Researcher: How does a small helical binder grip a patch of nonpolar side chains ringed by charges of both signs? It has to cover the patch without stranding those charges away from water. The target is 4-hydroxy-4-methyl-2-oxoglutarate aldolase from Alteromonadales.

Target sequence: MLDILPDLFDQHAQQLQWLPIQWCDFGGVPTFYGEVQTVRCFEDNSRVKEVLAMPGRGRVLLVDGGGSLNRALLGDLIAQSAQDCGWAGVVILGAVRDVHALKGMSLGIKALGACPIKTQRKGIGELDCVLHIEGVAVNSGDYVYADRHGIAISSTAFHIDSEGAIKEW

Starting minibinder: MTKEEAKRELMDLRDNGTQAELSAAVERVKVEFGWNDVQAHLLKKAHRRGDKEWLAMLIEKAFE

Backbone model:
Amino acid sequence: MLDILPDLFDQHAQQLQWLPIQWCDFGGVPTFYGEVQTVRCFEDNSRVKEVLAMPGRGRVLLVDGGGSLNRALLGDLIAQSAQDCGWAGVVILGAVRDVHALKGMSLGIKALGACPIKTQRKGIGELDCVLHIEGVAVNSGDYVYADRHGIAISSTAFHIDSEGAIKEW
Amino acid sequence: MTKEEAKRELMDLRDNGTQAELSAAVERVKVEFGWNDVQAHLLKKAHRRGDKEWLAMLIEKAFE
């Protein structure tokens, strides 16, 4: 799998916003992209679990978990649901667990770190909210482009073929 | 109502229903079959976007 972000920025920098965050990669797929579904929550993965159990259609779930490393928002069972439901990836401003199992999945997973402690599930969280990440406003319907460098956001869809060639969509 | 009747109603509304009609049916079906708020939200979102293929996938999954 090829890195995609250098060529994207070389060719389309004016349509991209860089998220200056040092992510950890936990999934088995280091390069992934798709339309964004947003969730905001805090130490409660009810919405994450529910959303990832529905058909993803190659989308990426972007979770603003407030940056908390005190509880994991994603573990092996929820990640398996995301893979089975056709999600391209999950990006979490927060923590994940079951990191050995996550590495074996055909799913992009980026997070701020790992924590072995699960959340409580009290039905807290909001879908389709605007997320504000390092001064970047991210809406459901935007696009995430991710590789080993990190994550870029765009309101423009790009098609990236099997050879890494980039076309606006 | 049965799962098949509910599924058929939602699929008909996918093709022929207004947003108000689909949303009302989703809320009735949610109560009848114990759906969570996310399932209901996503069905309404898919219809509002005119994404009939995604809506059909969501309906099928919700009645699994």
């Amino acid at each position: 799998m090829l890195d995609i972000l250098p060529d994207l920025f070389d060719q389309h920098a004016q349509q991209l916003q860089w998220l200056p965050i040092q992510w950890c990669d936990f999934g088995g797929v280091p390069t992934f992209y798709g339309e964004v579904q947003t969730v905001r929550c805090f130490e409660d993965n009810s919405r994450v679990k529910e959303v990832l159990a529905m058909p993803g259609r190659g989308r990426v779930l972007l979770v603003d978990g407030g940056g908390s490393l005190n509880r994991a928002l994603l573990g092996d069972l929820i990640a398996q649901s995301a893979q089975d439901c056709g999600w391209a990836g999950v990006v979490i401003l927060g923590a994940v667990r079951d990191v050995h199992a996550l590495k074996g999945m055909s799913l992009g997973i980026k997070a701020l770190g790992a924590c072995p402690i699960k959340t409580q599930r009290k039905g807290i969280g909001e879908l389709d909210c605007v997320l504000h990440i390092e001064g970047v406003a991210v809406n459901s319907g935007d696009y995430v482009y991710a590789d080993r460098h990190g994550i870029a956001i765009s309101s423009t869809a790009f098609h990236i073929d099997s050879e890494g060639a980039i076309k606006e969509w | 109502m049965t799962k098949e009747e509910a599924k058929r109603e939602l699929m008909d509304l996918r093709d022929n229903g207004t947003q108000a009609e689909l949303s009302a049916a989703v809320e009735r079906v949610k109560v009848e079959f114990g759906w969570n708020d996310v399932q209901a939200h996503l069905l309404k979102k898919a219809h509002r976007r005119g994404d009939k293929e995604w809506l059909a996938m969501l309906i099928e999954k919700a009645f699994e």

Modeller: Every structure and effect here comes from comparing computed predictions, and none is measured.

Researcher: The first round changes the binder's N to S at position 36 and M to Y at position 57. N36, in a loop, rests against target E50, and M57, in helix 4, against target P55 and R57. What happens?

Modeller: The pair is predicted to destabilize the complex greatly. No reliable binding arrangement emerges, and neither substitution can be singled out. The starting sequence remains the working design.

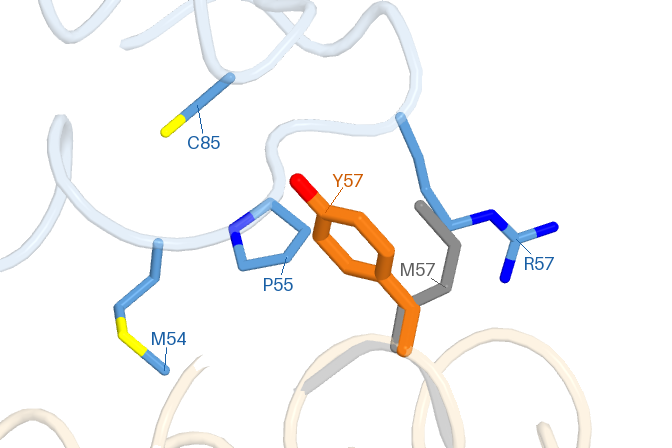
M to Y at position 57, overlaid on the earlier pose near target M54, P55 and R57, with the old side chain gray, the new one orange and target residues blue. These views use one predicted model apiece and draw its polar contacts as dashes; a bond that most other predictions lack is treated as absent in the text.

Researcher: What about L to M at position 42, in helix 3? The leucine touches target M54.

Modeller: This variant is far less likely to bind, by the model, and cannot be placed with confidence. Methionine is also nonpolar, so shape or flexibility may matter here.

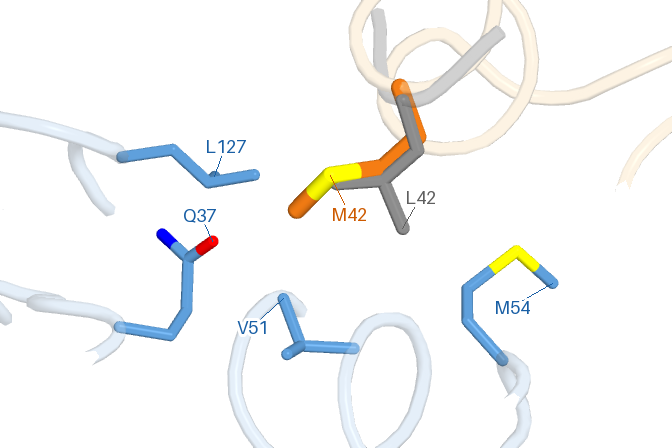
L to M at position 42, with target Q37, V51, M54 and L127.

Researcher: And L to F at position 42, replacing that same contact with target M54?

Modeller: Predicted binding is essentially unchanged, so leucine stays. The ring reaches target Q37, V51, M54 and L127, and binder E53 gains a salt bridge to target R57. Broader contact alone brings no evident advantage.

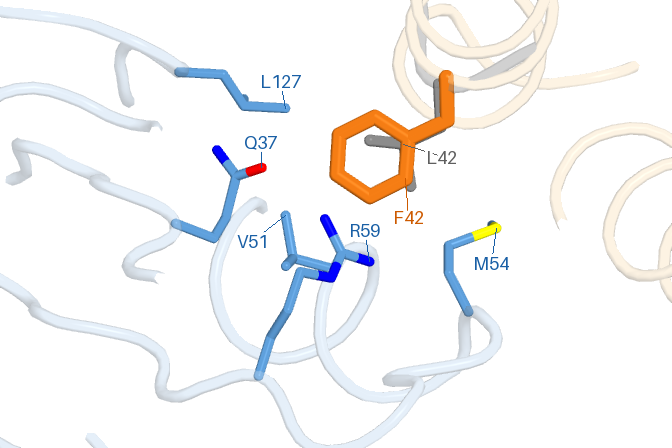
L to F at position 42, among target Q37, V51, M54 and L127.

Researcher: Next is D to Q at position 51, where the binder's loop aspartate forms a salt bridge with target R57.

Modeller: That is predicted to impair binding severely, leaving no dependable pose. Glutamine can form hydrogen bonds but is neutral, so losing the charge pair is a plausible cause.

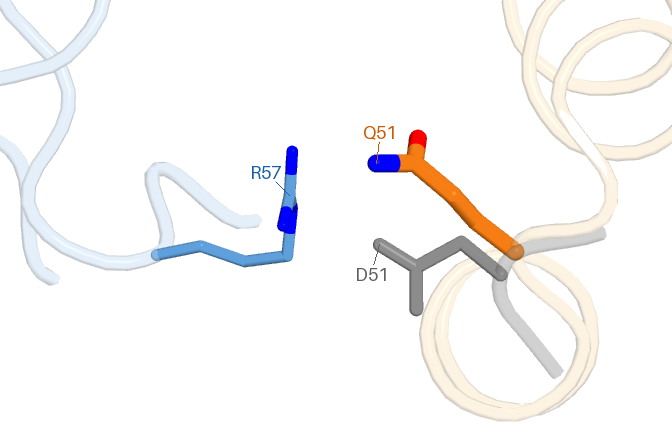
D to Q at position 51, beside target R57.

Researcher: Take D to E at position 12 with H to R at position 41. Binder D12, in helix 1, has no consistent target contact. H41, in helix 3, lies against target L127 and hydrogen-bonds to target D128.

Modeller: The design is predicted to bind much worse, and its placement becomes uncertain. Replacing the interface histidine is the likelier cause, though the pairing leaves that unproven.

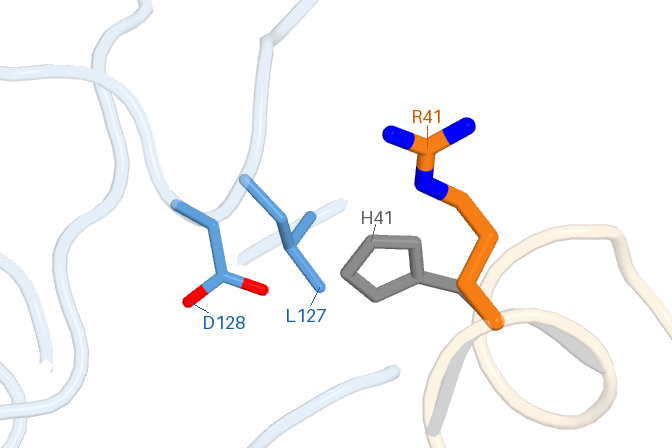
H to R at position 41, overlaid on the earlier pose near target L127 and D128.

Researcher: What of E to P at position 53? This helix 4 glutamate only grazes target R57.

Modeller: It is predicted to destabilize the complex sharply, with no trustworthy arrangement left. Proline restricts the backbone and lacks an amide hydrogen, so it may distort the helix that presents neighbouring residues to the target.

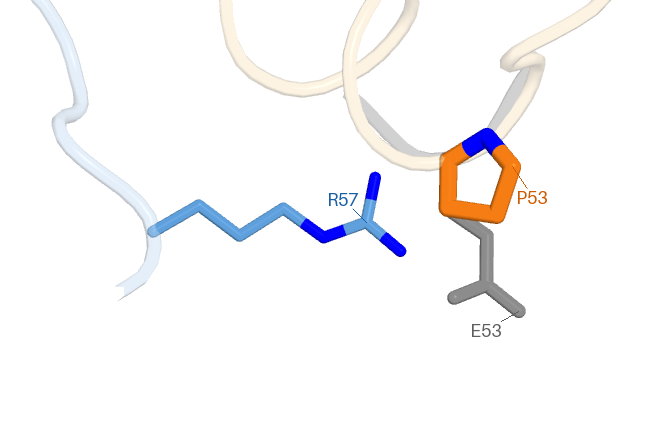
E to P at position 53, near target R57.

Researcher: Now N to Y at position 36 and M to R at position 57, where the original residues meet target E50 and target P55 and R57, respectively.

Modeller: By the model, this pair is much less likely to bind, and no clear pose forms. An arginine near target R57 could be repelled, but the tyrosine could also be responsible.

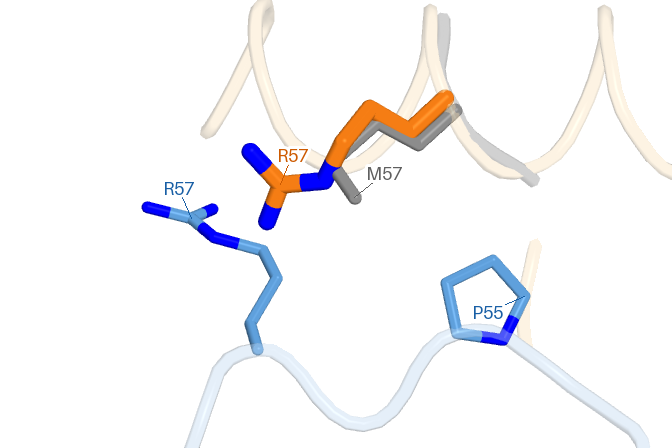
M to R at position 57, overlaid on the earlier pose near target P55 and R57.

Researcher: How about D to E at position 37 with L to F at position 42? Both lie in helix 3, where D37 makes no lasting target contact and L42 touches target M54.

Modeller: Together they are predicted to improve binding, and both enter the working design. F42 meets target Q37, V51, M54 and L127, while E37 has no steady partner. Since phenylalanine alone makes little difference, the glutamate seems to contribute, by itself or in combination. The contacts do not show how.

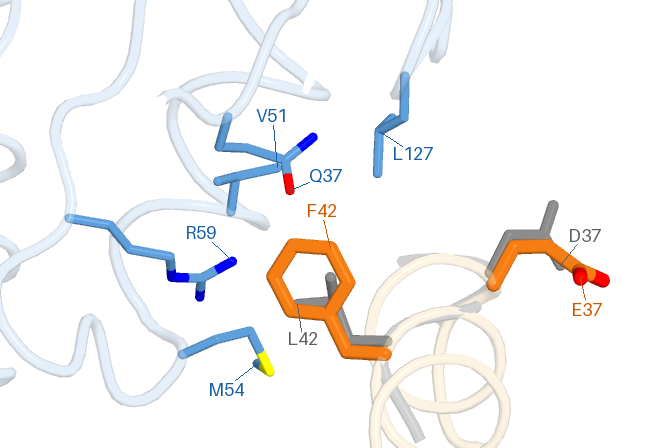
L to F at position 42 and D to E at position 37, with target Q37, V51, M54 and L127.

Researcher: Then L to I at position 58? This helix 4 leucine sits against target M54 and P55.

Modeller: The substitution is predicted to stabilize the complex and is carried forward. Isoleucine touches the same residues, so its branching may simply fit better. Binder R49 also replaces K45 as the positive charge close to target R59.

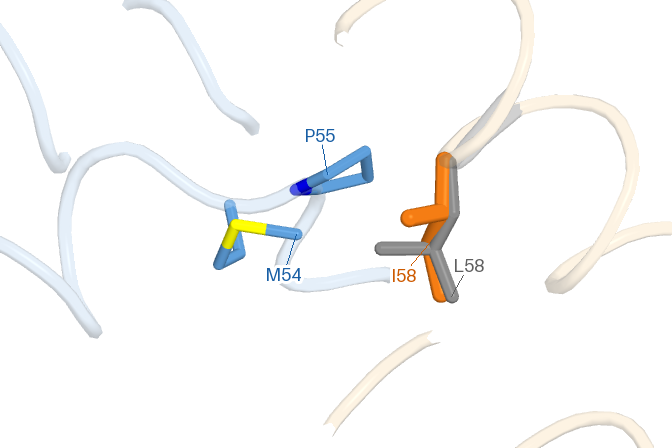
L to I at position 58, beside target M54 and P55.

Researcher: What follows from Q to L at position 39, where the helix 3 glutamine leans on target M54?

Modeller: The variant is predicted to bind better and becomes the working design. L39 keeps the contact with target M54, although binder I58 loses its own. A nonpolar side chain probably suits that methionine better than an amide, which is costly to take out of water.

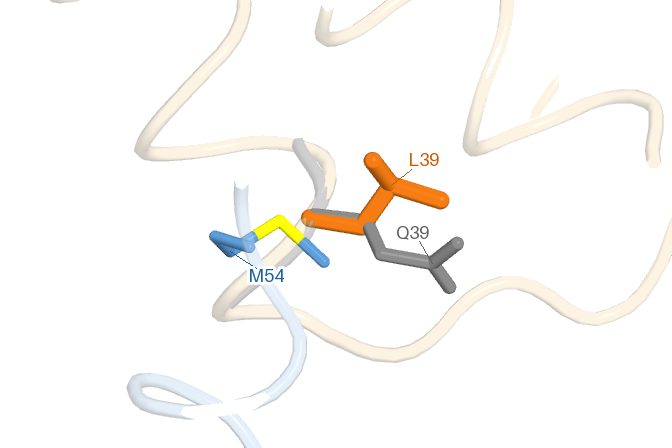
Q to L at position 39, beside target M54.

Researcher: Consider L to I at position 39 with I to M at position 58. L39 touches target M54, and I58 touches target P55.

Modeller: These are predicted to impair binding. Both contacts persist, and binder M58 and K61 reach target M54, but binder W54 loses its hydrogen bond to the target P55 backbone. That loss may outweigh the added packing, though it cannot be assigned to either substitution.

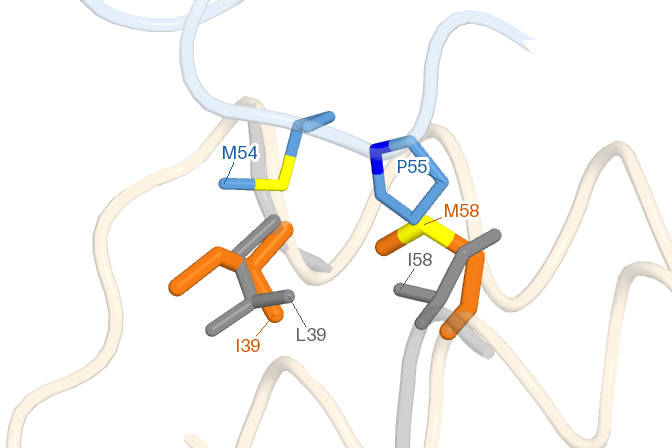
I to M at position 58 and L to I at position 39, with target M54 and P55.

Researcher: And F to N at position 42? In the working design, the ring lies against target Q37, V51 and M54.

Modeller: The design is predicted to bind far worse, with no credible placement. A small polar amide probably cannot cover the nonpolar surface beneath the ring.

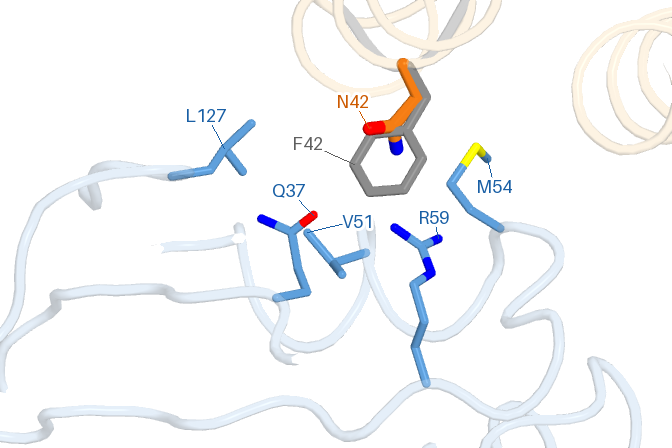
F to N at position 42, overlaid on the earlier pose near target Q37, V51 and M54.

Researcher: What about V to Y at position 38? This helix 3 valine nestles among target E50, V51 and L127.

Modeller: It is predicted to destabilize the complex greatly, and the binder finds no settled position. Tyrosine may be too large for the space valine fills.

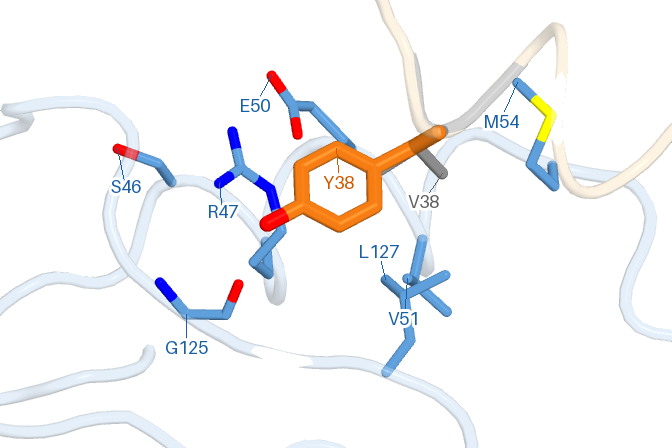
V to Y at position 38, overlaid on the earlier pose near target R47, E50, V51 and L127.

Researcher: Next comes F to Y at position 42, adding a hydroxyl to the ring that contacts target Q37, V51 and M54.

Modeller: That variant is less likely to bind, by the model. Tyrosine hydrogen-bonds to target Q37 and still touches V51 and M54. The new bond may not repay the cost of stripping water from the hydroxyl.

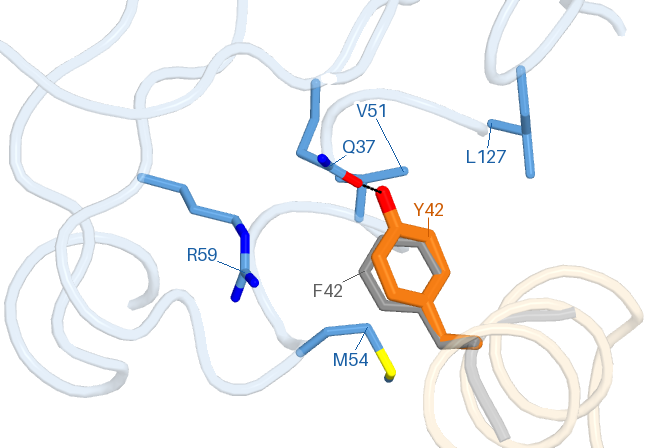
F to Y at position 42, among target Q37, V51 and M54.

Researcher: Take H to N at position 41 with K to R at position 45. H41 touches target L127 and hydrogen-bonds to D128. K45, also in helix 3, hydrogen-bonds to target Q37 and forms a salt bridge with target D128.

Modeller: The pair is predicted to impair binding severely. Yet all those interactions survive, and binder F42 even reaches target W87. The contacts leave this result unexplained.

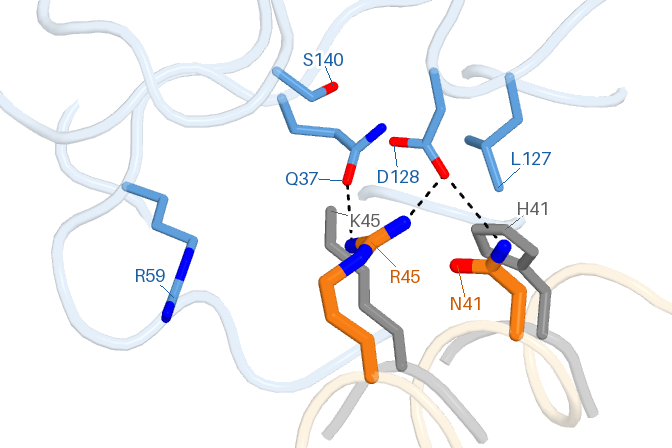
K to R at position 45 and H to N at position 41, with target Q37, L127 and D128.

Researcher: How about H to Y at position 41 with F to W at position 42? The histidine meets target L127 and D128, and the phenylalanine meets target Q37, V51 and M54.

Modeller: The model makes this design far less likely to bind. Y41 keeps the histidine's interactions and also presses against target D128, while W42 adds target W87. The larger rings may crowd the interface, but their effects cannot be separated.

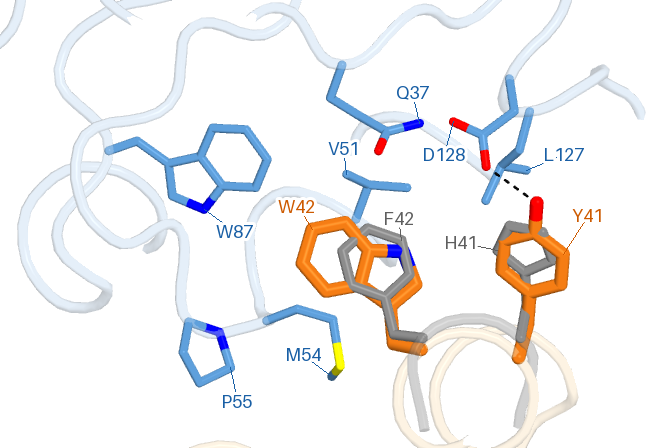
F to W at position 42 and H to Y at position 41, with target Q37, V51, M54, W87, L127 and D128.

Researcher: And V to I at position 38 with L to F at position 39? V38 contacts target E50, V51 and L127, and L39 contacts target M54.

Modeller: This combination is predicted to bind much worse. I38 trades target V51 for M54, which F39 and binder I58 also touch. Binder N36 gains a hydrogen bond to target E50, but binder K61 leaves target P55. Extra bulk at either position may shift how the helices sit.

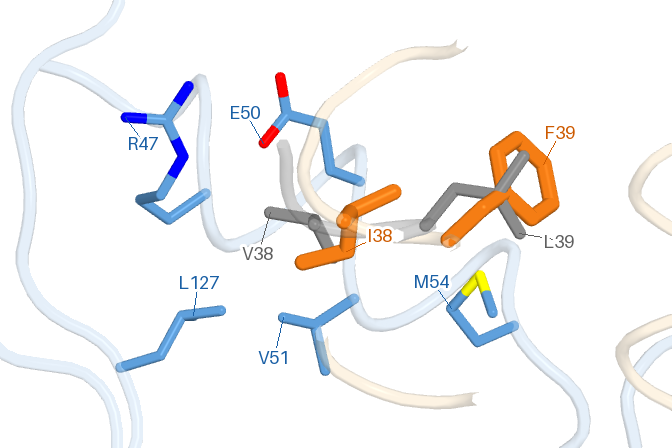
V to I at position 38 and L to F at position 39, with target E50, V51, M54 and L127.

Researcher: What about M to V at position 57, where the binder's methionine spans target P55 and R57?

Modeller: It is predicted to destabilize the complex. Valine retains only target P55, presumably because it is too short to reach the arginine.

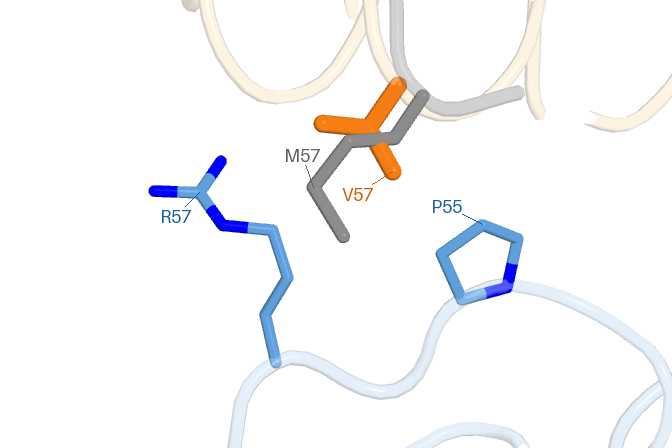
M to V at position 57, near target P55 and R57.

Researcher: Which design comes out best?

Modeller: The one carrying D to E at position 37, Q to L at position 39, L to F at position 42 and L to I at position 58. It is predicted to bind far better than the start, with a confidently modelled interface.

Final sequence: MTKEEAKRELMDLRDNGTQAELSAAVERVKVEFGWNEVLAHFLKKAHRRGDKEWLAMIIEKAFE

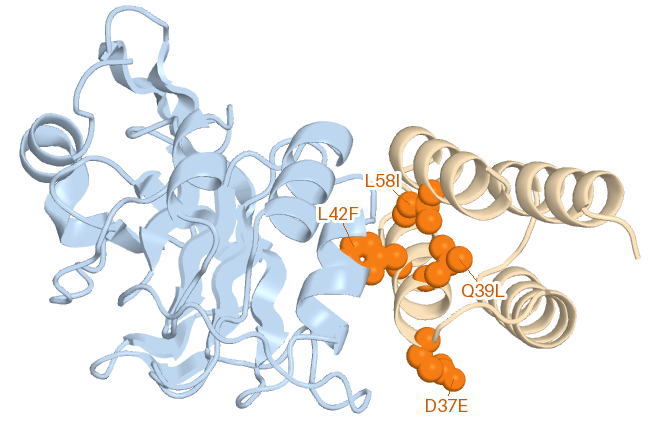
The whole final complex, with the target pale blue, the binder pale orange and side chains that differ from the start as orange spheres.

Researcher: So what does this target want from a binder?

Modeller: The predictions favor closely fitted nonpolar side chains at the centre: valine at 38 against target V51 and L127, leucine at 39 and phenylalanine at 42 over target M54, and methionine at 57 and isoleucine at 58 against target P55. Glutamate at 37 is favored alongside F42, for unclear reasons.

Around that centre, they favor keeping binder H41 and K45 paired with target D128, and binder D51 with target R57. The best design also retains the salt bridge from R49 to target E35 and the hydrogen bond from its W54 to the target backbone, though neither position is varied.

They argue against proline at 53, a neutral amide at 51, a large ring at 38, a short side chain at 57, and methionine or polar groups at 42. Several variants that add contacts are predicted to bind worse, so fit appears to matter more here than reach.